User: What surface of the target does the binder cover? The binder is a nanobody, and the target is a phage protein from Betaproteobacteria.

Target: MSSYYVVSVNHTHRRHKYITFWRPDDRGYCWALSNAGKYAEANIRAHLGYYNSGCSSIAVRCQIVDPLGVAPIPGHHDFDAGPVVENTRANWKVLLANMVTQPQYKPHPLFKGARRAEWEMA

Starting nanobody: EVQLVESGGGLVQAGGSLRLFCAASGFTISNAVMAWLRQAPGKRREWVALILGDGDTYYADSVKDRFTISRDNAKNTVSLQMNSLKPEDTAIYFCARTDDSGRYLWGQGTQVTVSS

Backbone model:
């Protein structure tokens, strides 16, 4: 049975170094994958408009996300000891290509180099 | 016991090519998500190539169109063909697998040194 991370599209800001994930049980956000919630596929698919809305969140299998993880900056956060996913075009490309299903709203992630006109055209 | 063992590293001139191999034992790679990562001195480990269970591949921008990841199910190996090598590609290269729970397994690594 596949486990999923939930990626926060709307709480990953252009200048953030790391992509933001949901903590377990919808209890907030984190950068470190070791603190991120691993959501059951059945739960994700039962509530797609919440976990995979596209505009706020996307759900991606853990086995796809984990290879993207890198060590965080040393000494920065003692309670966030696990790997982080850098906020880059390449990492978003992998995440967007591997959402659990096509979301209702097209994701417009913000990262360094993302153009507002390209990402915000209606 | 599950293991990944990297090989094929060495010293190569800039512009040259090298092929890395990753031998898996204790599990089959045929449906696994497999990756190549690298770590240069003083830098963090970064992913360079990913191959999904269905065969789809992804590459970091820094290596796209120069590196090719592939899988040989008969030999239970993953390989990384590296062309047009640059001094910036100098690193220890690691082969990695993740499971459905997101646990990460990787090998000891193989050194690639690209001289200018």
């Amino acid at each position: 049975m596949s486990s999923y991370y939930v990626v926060s599209v709307n709480h990953t800001h252009r200048r953030h170094k790391y992509i933001t994930f949901w903590r377990p049980d919808d209890r907030g956000y984190c950068w470190a994958l070791s603190n991120a919630g691993k959501y059951a596929e059945a739960n994700i698919r039962a509530h797609l408009g919440y976990y995979n809305s596209g505009c706020s969140s996307i759900a991606v299998r853990c086995q796809i996300v984990d290879p993207l993880g890198v060590a965080p900056i040393p000494g920065h956060h003692d309670f966030d000891a696990g790997p982080v996913v850098e906020n880059t075009r390449a990492n978003w490309k992998v995440l967007l290509a591997n959402m659990v299903t096509q979301p209702q709203y097209k994701p417009h992630p913000l990262f360094k180099g993302a153009r507002r006109a390209e990402w915000e055209m209606a | 016991e599950v293991q990944l063992v990297e090989s094929g590293g060495g010293l190569v001139q800039a512009g040259g090519s090298l092929r890395l191999f990753c031998a898996a034992s204790g599990f089959t790679i045929s449906n696994a998500v497999m990756a190549w990562l690298r770590q240069a001195p003083g830098k963090r480990r970064e992913w360079v190539a990913l191959i999904l269970g269905d065969g789809d591949t992804y590459y970091a921008d820094s290596v796209k169109d120069r590196f090719t990841i592939s899988r040989d199910n008969a030999k239970n190996t993953v390989s990384l063909q590296m062309n047009s090598l640059k001094p910036e590609d100098t690193a220890i290269y690691f082969c990695a697998r993740t499971d459905d729970s997101g646990r990460y397994l990787w090998g000891q690594g193989t050194q690639v040194t690209v001289s200018s």

Reply: Mainly two helical stretches, around target Q63 to L68 and A90 to N98, and the loop holding V70 and A71. Numbering is sequential along each chain, not by an antibody scheme. All structures and binding effects here are model predictions, not experimental findings.

User: Take the best design so far as the incumbent. Is the substitution S101->N likely to strengthen its binding?

Reply: No, it is predicted to be neutral. This CDR3 residue hydrogen-bonds to target K38 through its backbone, which asparagine does equally well. The incumbent stays.

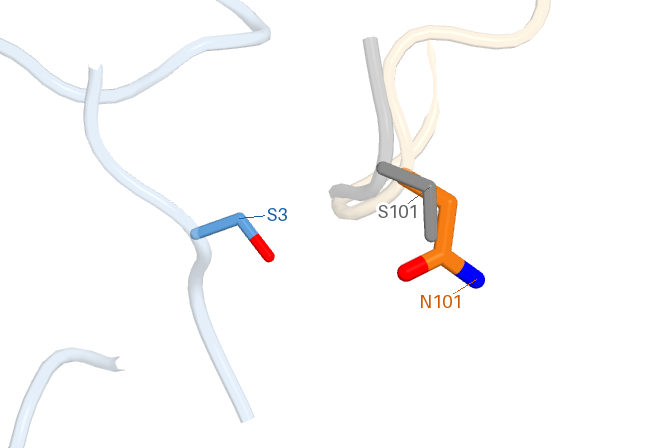
S101->N near target S3, with the old side chain gray, the new one orange and target residues blue. Only one of the repeated predictions is pictured each time, with dashes for its possible hydrogen bonds; the text goes by what most predictions agree on, which may be fewer bonds.

User: Is the L52->V mutant going to bind worse?

Reply: No, it is predicted to bind far better, and becomes the incumbent. Both side chains at this CDR2 position rest against target I64, but now binder V33 also reaches I64, and binder D100 hydrogen-bonds to target Q63. The shorter valine may let the neighboring loops settle closer.

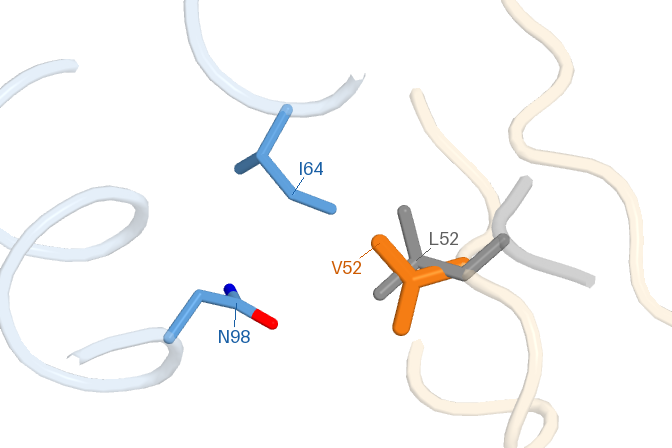
L52->V with target I64 and N98.

User: What is the net effect of T98->Q?

Reply: A large predicted loss. In CDR3, threonine hydrogen-bonds to the backbone of target Q63 and lies against P67. The mutant has no reliable docking arrangement, so I can only infer that glutamine is too long here.

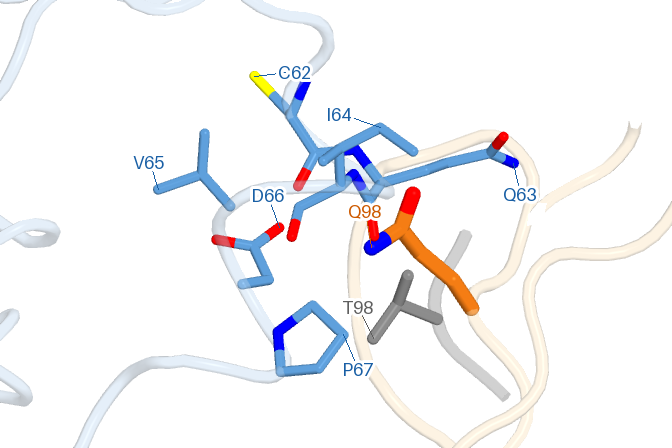
T98->Q laid onto the incumbent's pose, with target Q63, D66 and P67.

User: If the incumbent acquires L50->I, which way does binding move?

Reply: Downward, in the prediction. This CDR2 leucine sits against target P67 and V94, whereas isoleucine only grazes P67 and L68. Binder A35 picks up P67, apparently without compensating. Branching nearer the backbone probably fits this hydrophobic patch less well.

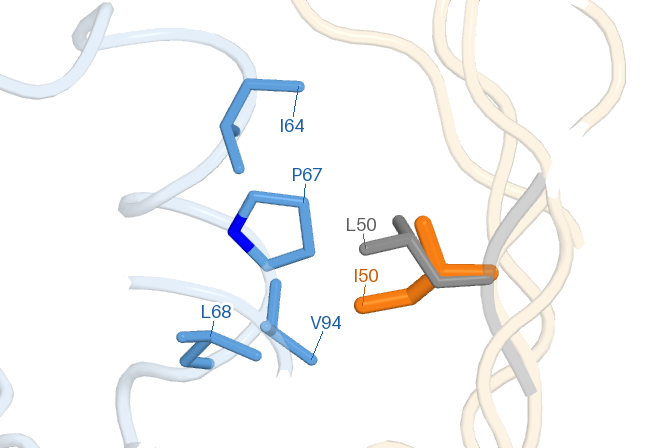
L50->I with target P67, L68 and V94.

User: Would a Y58->F mutant beat the incumbent?

Reply: Most likely, yes, by the prediction, so it takes over. This CDR2 ring gives up its hydrogen bond to target N98, keeps V94 and A97, and adds contact with K93. A wholly nonpolar ring may sit better on this helix face.

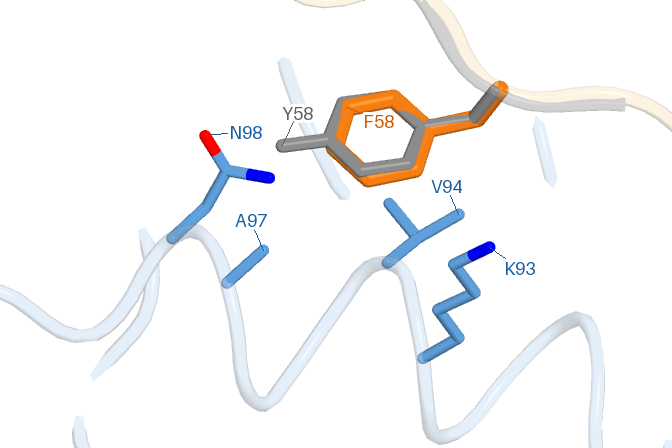
Y58->F with target K93, V94, A97 and N98.

User: Is F58->R beneficial, detrimental or neutral?

Reply: Strongly detrimental, as modelled. The ring covering target K93, V94 and A97 is gone, and no dependable pose emerges. Arginine would plausibly put a positive charge on nonpolar surface beside a lysine.

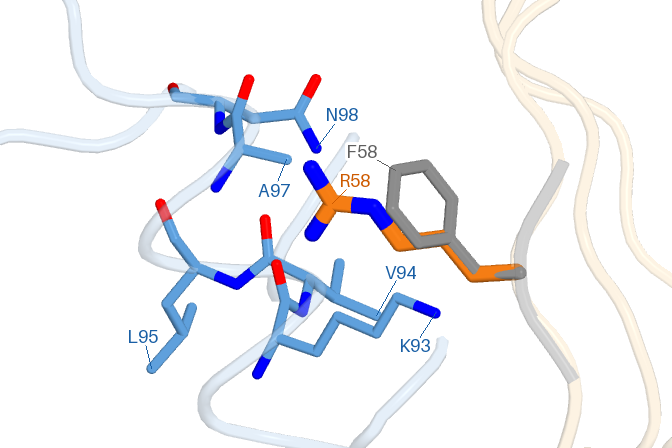
F58->R laid onto the incumbent's pose, with target K93, V94 and A97.

User: Is T98->N likely to strengthen binding?

Reply: No, it is expected to weaken it. Asparagine still touches target Q63, but trades the bond to its backbone for one to D66, and binder W47 loses contact with target A90. The new bond seems a poor replacement.

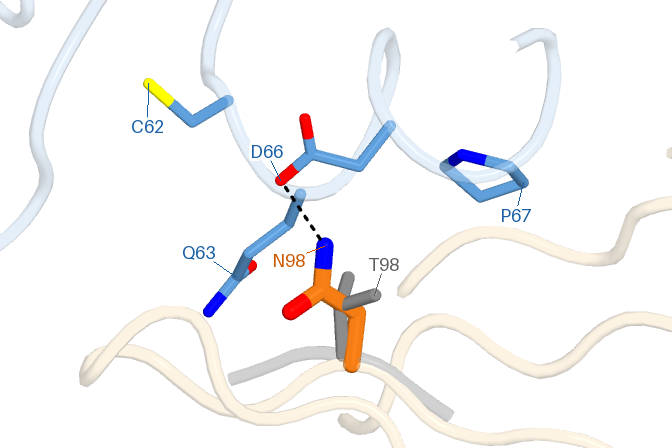
T98->N with target Q63, D66 and P67.

User: Will D99->T bind worse?

Reply: No, about equally in the model. Either side chain at this CDR3 position only brushes target Q63, so little is at stake. D99 stays.

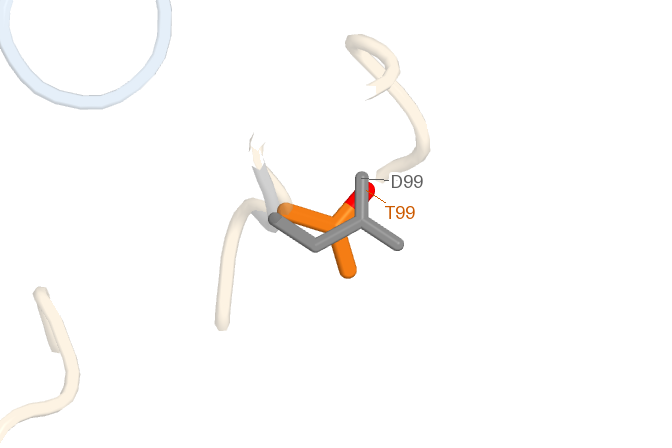
D99->T, with no target residue close enough to be drawn.

User: What is the net effect of D100->L?

Reply: A large computed loss. The CDR3 aspartate's hydrogen bond to target Q63 gives way to a glancing contact, and binder F58 loses target K93. A greasy side chain probably suits this polar edge, near target R61, poorly.

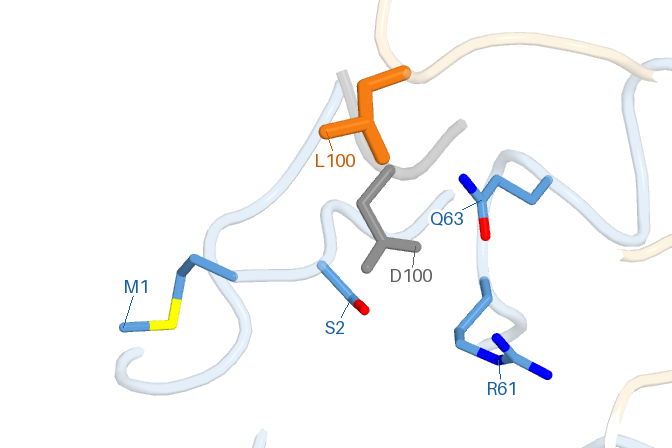
D100->L with target M1, S2, R61 and Q63.

User: Which way does binding move with L50->W?

Reply: Sharply downward, the model suggests. Leucine fits against target P67 and V94, while the tryptophan mutant cannot be placed with confidence. Its double ring is probably too bulky for that space.

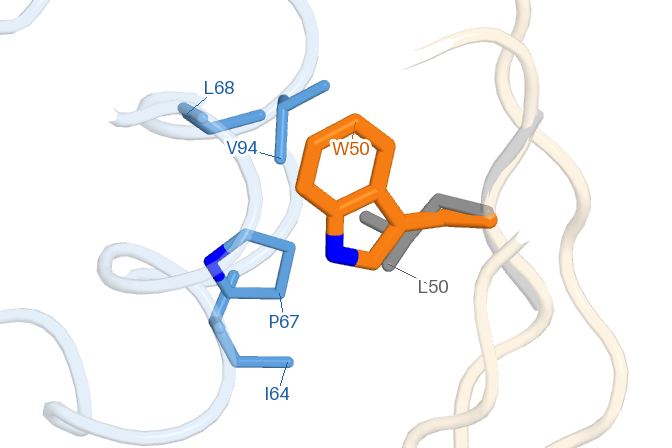
L50->W laid onto the incumbent's pose, with target P67, L68 and V94.

User: Would L50->D together with T98->P beat the incumbent?

Reply: It is predicted to fall far short, with no trustworthy pose. Aspartate would bring charge to target P67 and V94, and proline lacks the hydroxyl that can bond to the Q63 backbone. Either substitution, or both, could be responsible.

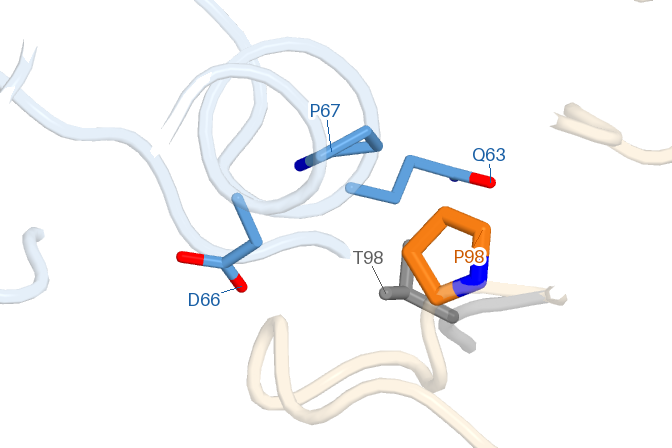
T98->P from the double mutant, laid onto the incumbent's pose, with target Q63, D66 and P67.

User: How would you label T98->E with D99->N?

Reply: Very detrimental, in the prediction, and the binder's placement is uncertain. Glutamate would replace the threonine bonded to target Q63 with a longer, acidic side chain near D66. Position 99 hardly meets the target, so I suspect position 98, though the pair cannot prove it.

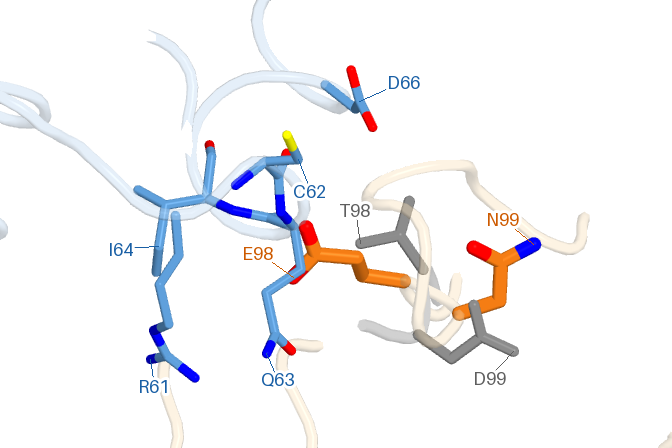
T98->E and D99->N laid onto the incumbent's pose, with target R61, Q63 and D66.

User: Is T98->S with D100->E likely to strengthen binding?

Reply: Yes, a gain is predicted, and this mutant is the new incumbent. Serine keeps the bond to the backbone of target Q63 and lies against both Q63 and P67. Glutamate gives up aspartate's bond to Q63 and lightly touches M1, S2, S3, R61 and Q63. That bond is evidently dispensable here, and keeping an acid near R61 may matter more. Neither substitution can be credited alone.

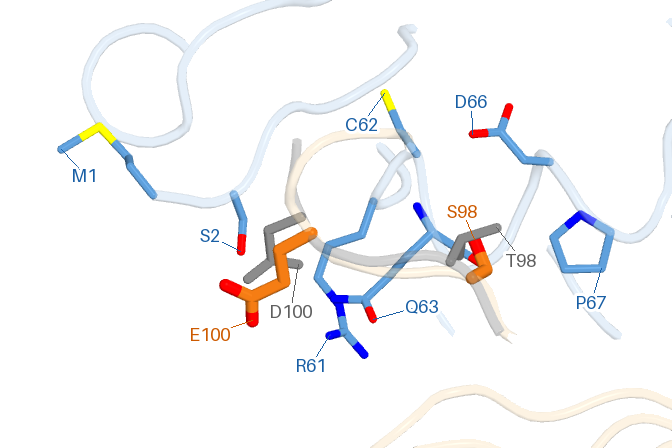
T98->S and D100->E with target R61, Q63 and P67.

User: Is D99->E going to bind worse?

Reply: No, predicted binding is about the same. Glutamate, like aspartate, only skims target Q63. Binder Y104 gains a hydrogen bond to the backbone of target D66, with no evident benefit, so the incumbent stands.

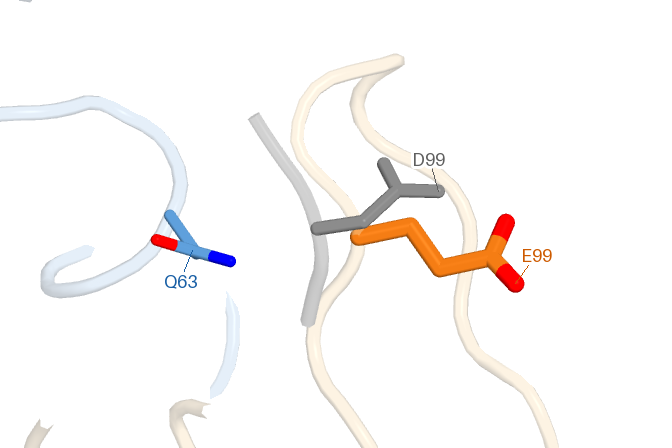
D99->E with target Q63.

User: What is the net effect of F58->Y on this incumbent?

Reply: A large predicted loss. Phenylalanine rests on target V94 and A97, but with tyrosine the binder shifts and this residue has no stable contact. The direction agrees with the earlier comparison, but the contacts do not explain the size, since tyrosine sat on this helix before positions 98 and 100 changed.

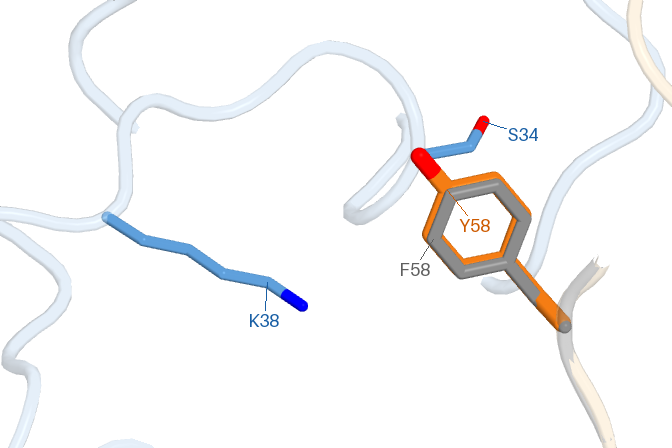
F58->Y with the incumbent laid onto the mutant's pose, showing target S34 and K38.

User: Where does binding go with V33->S and F58->L?

Reply: Far downward, as computed, with no convincing pose. V33 in CDR1 contacts target Q63 and I64, and F58 covers V94 and A97. Both substitutions remove nonpolar surface, and their effects cannot be separated.

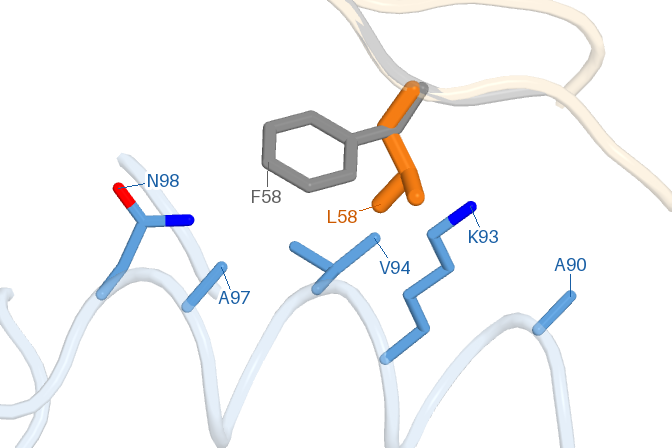
F58->L from the double mutant, laid onto the incumbent's pose, with target K93, V94 and A97.

User: Which design comes out best?

Reply: The one carrying L52->V, Y58->F, T98->S and D100->E. It is predicted to bind far better than the starting nanobody, with a confidently modelled interface.

Final nanobody: EVQLVESGGGLVQAGGSLRLFCAASGFTISNAVMAWLRQAPGKRREWVALIVGDGDTFYADSVKDRFTISRDNAKNTVSLQMNSLKPEDTAIYFCARSDESGRYLWGQGTQVTVSS

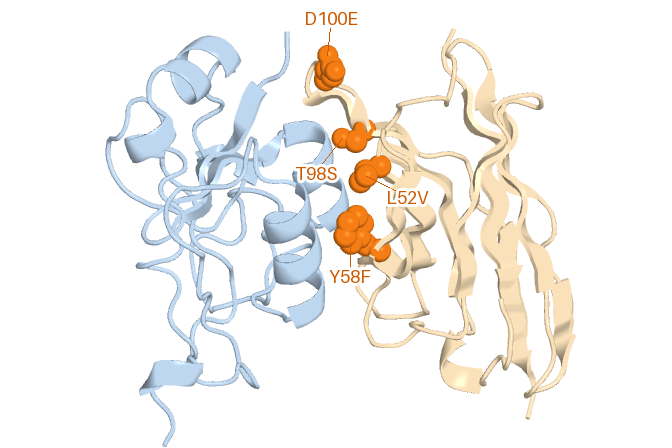
The whole final complex, target pale blue and binder pale orange, with side chains that differ from the start as orange spheres.

User: So what does this target want from a binder?

Reply: The predictions favor closely fitted nonpolar side chains over its helices: valine at binder position 52 beside V33 on target I64, leucine at 50 on P67 and V94, and phenylalanine at 58 on V94 and A97. In CDR3 they favor a small hydroxyl side chain at 98, bonded to the target Q63 backbone, and an acidic one at 100. Positions 99 and 101 tolerate the single substitutions tried.

Other contacts persist but are untested by substitution. Framework R44 pairs with target E86 and contacts V70 and A71. Framework W47 covers target L68, A90 and V94 and bonds to N91, while CDR3 Y104 rests on P67. Binder K64 remains near the like charge of target K93.

The predictions argue against isoleucine or tryptophan at binder position 50, arginine or tyrosine at 58, longer amide side chains at 98, and leucine at 100.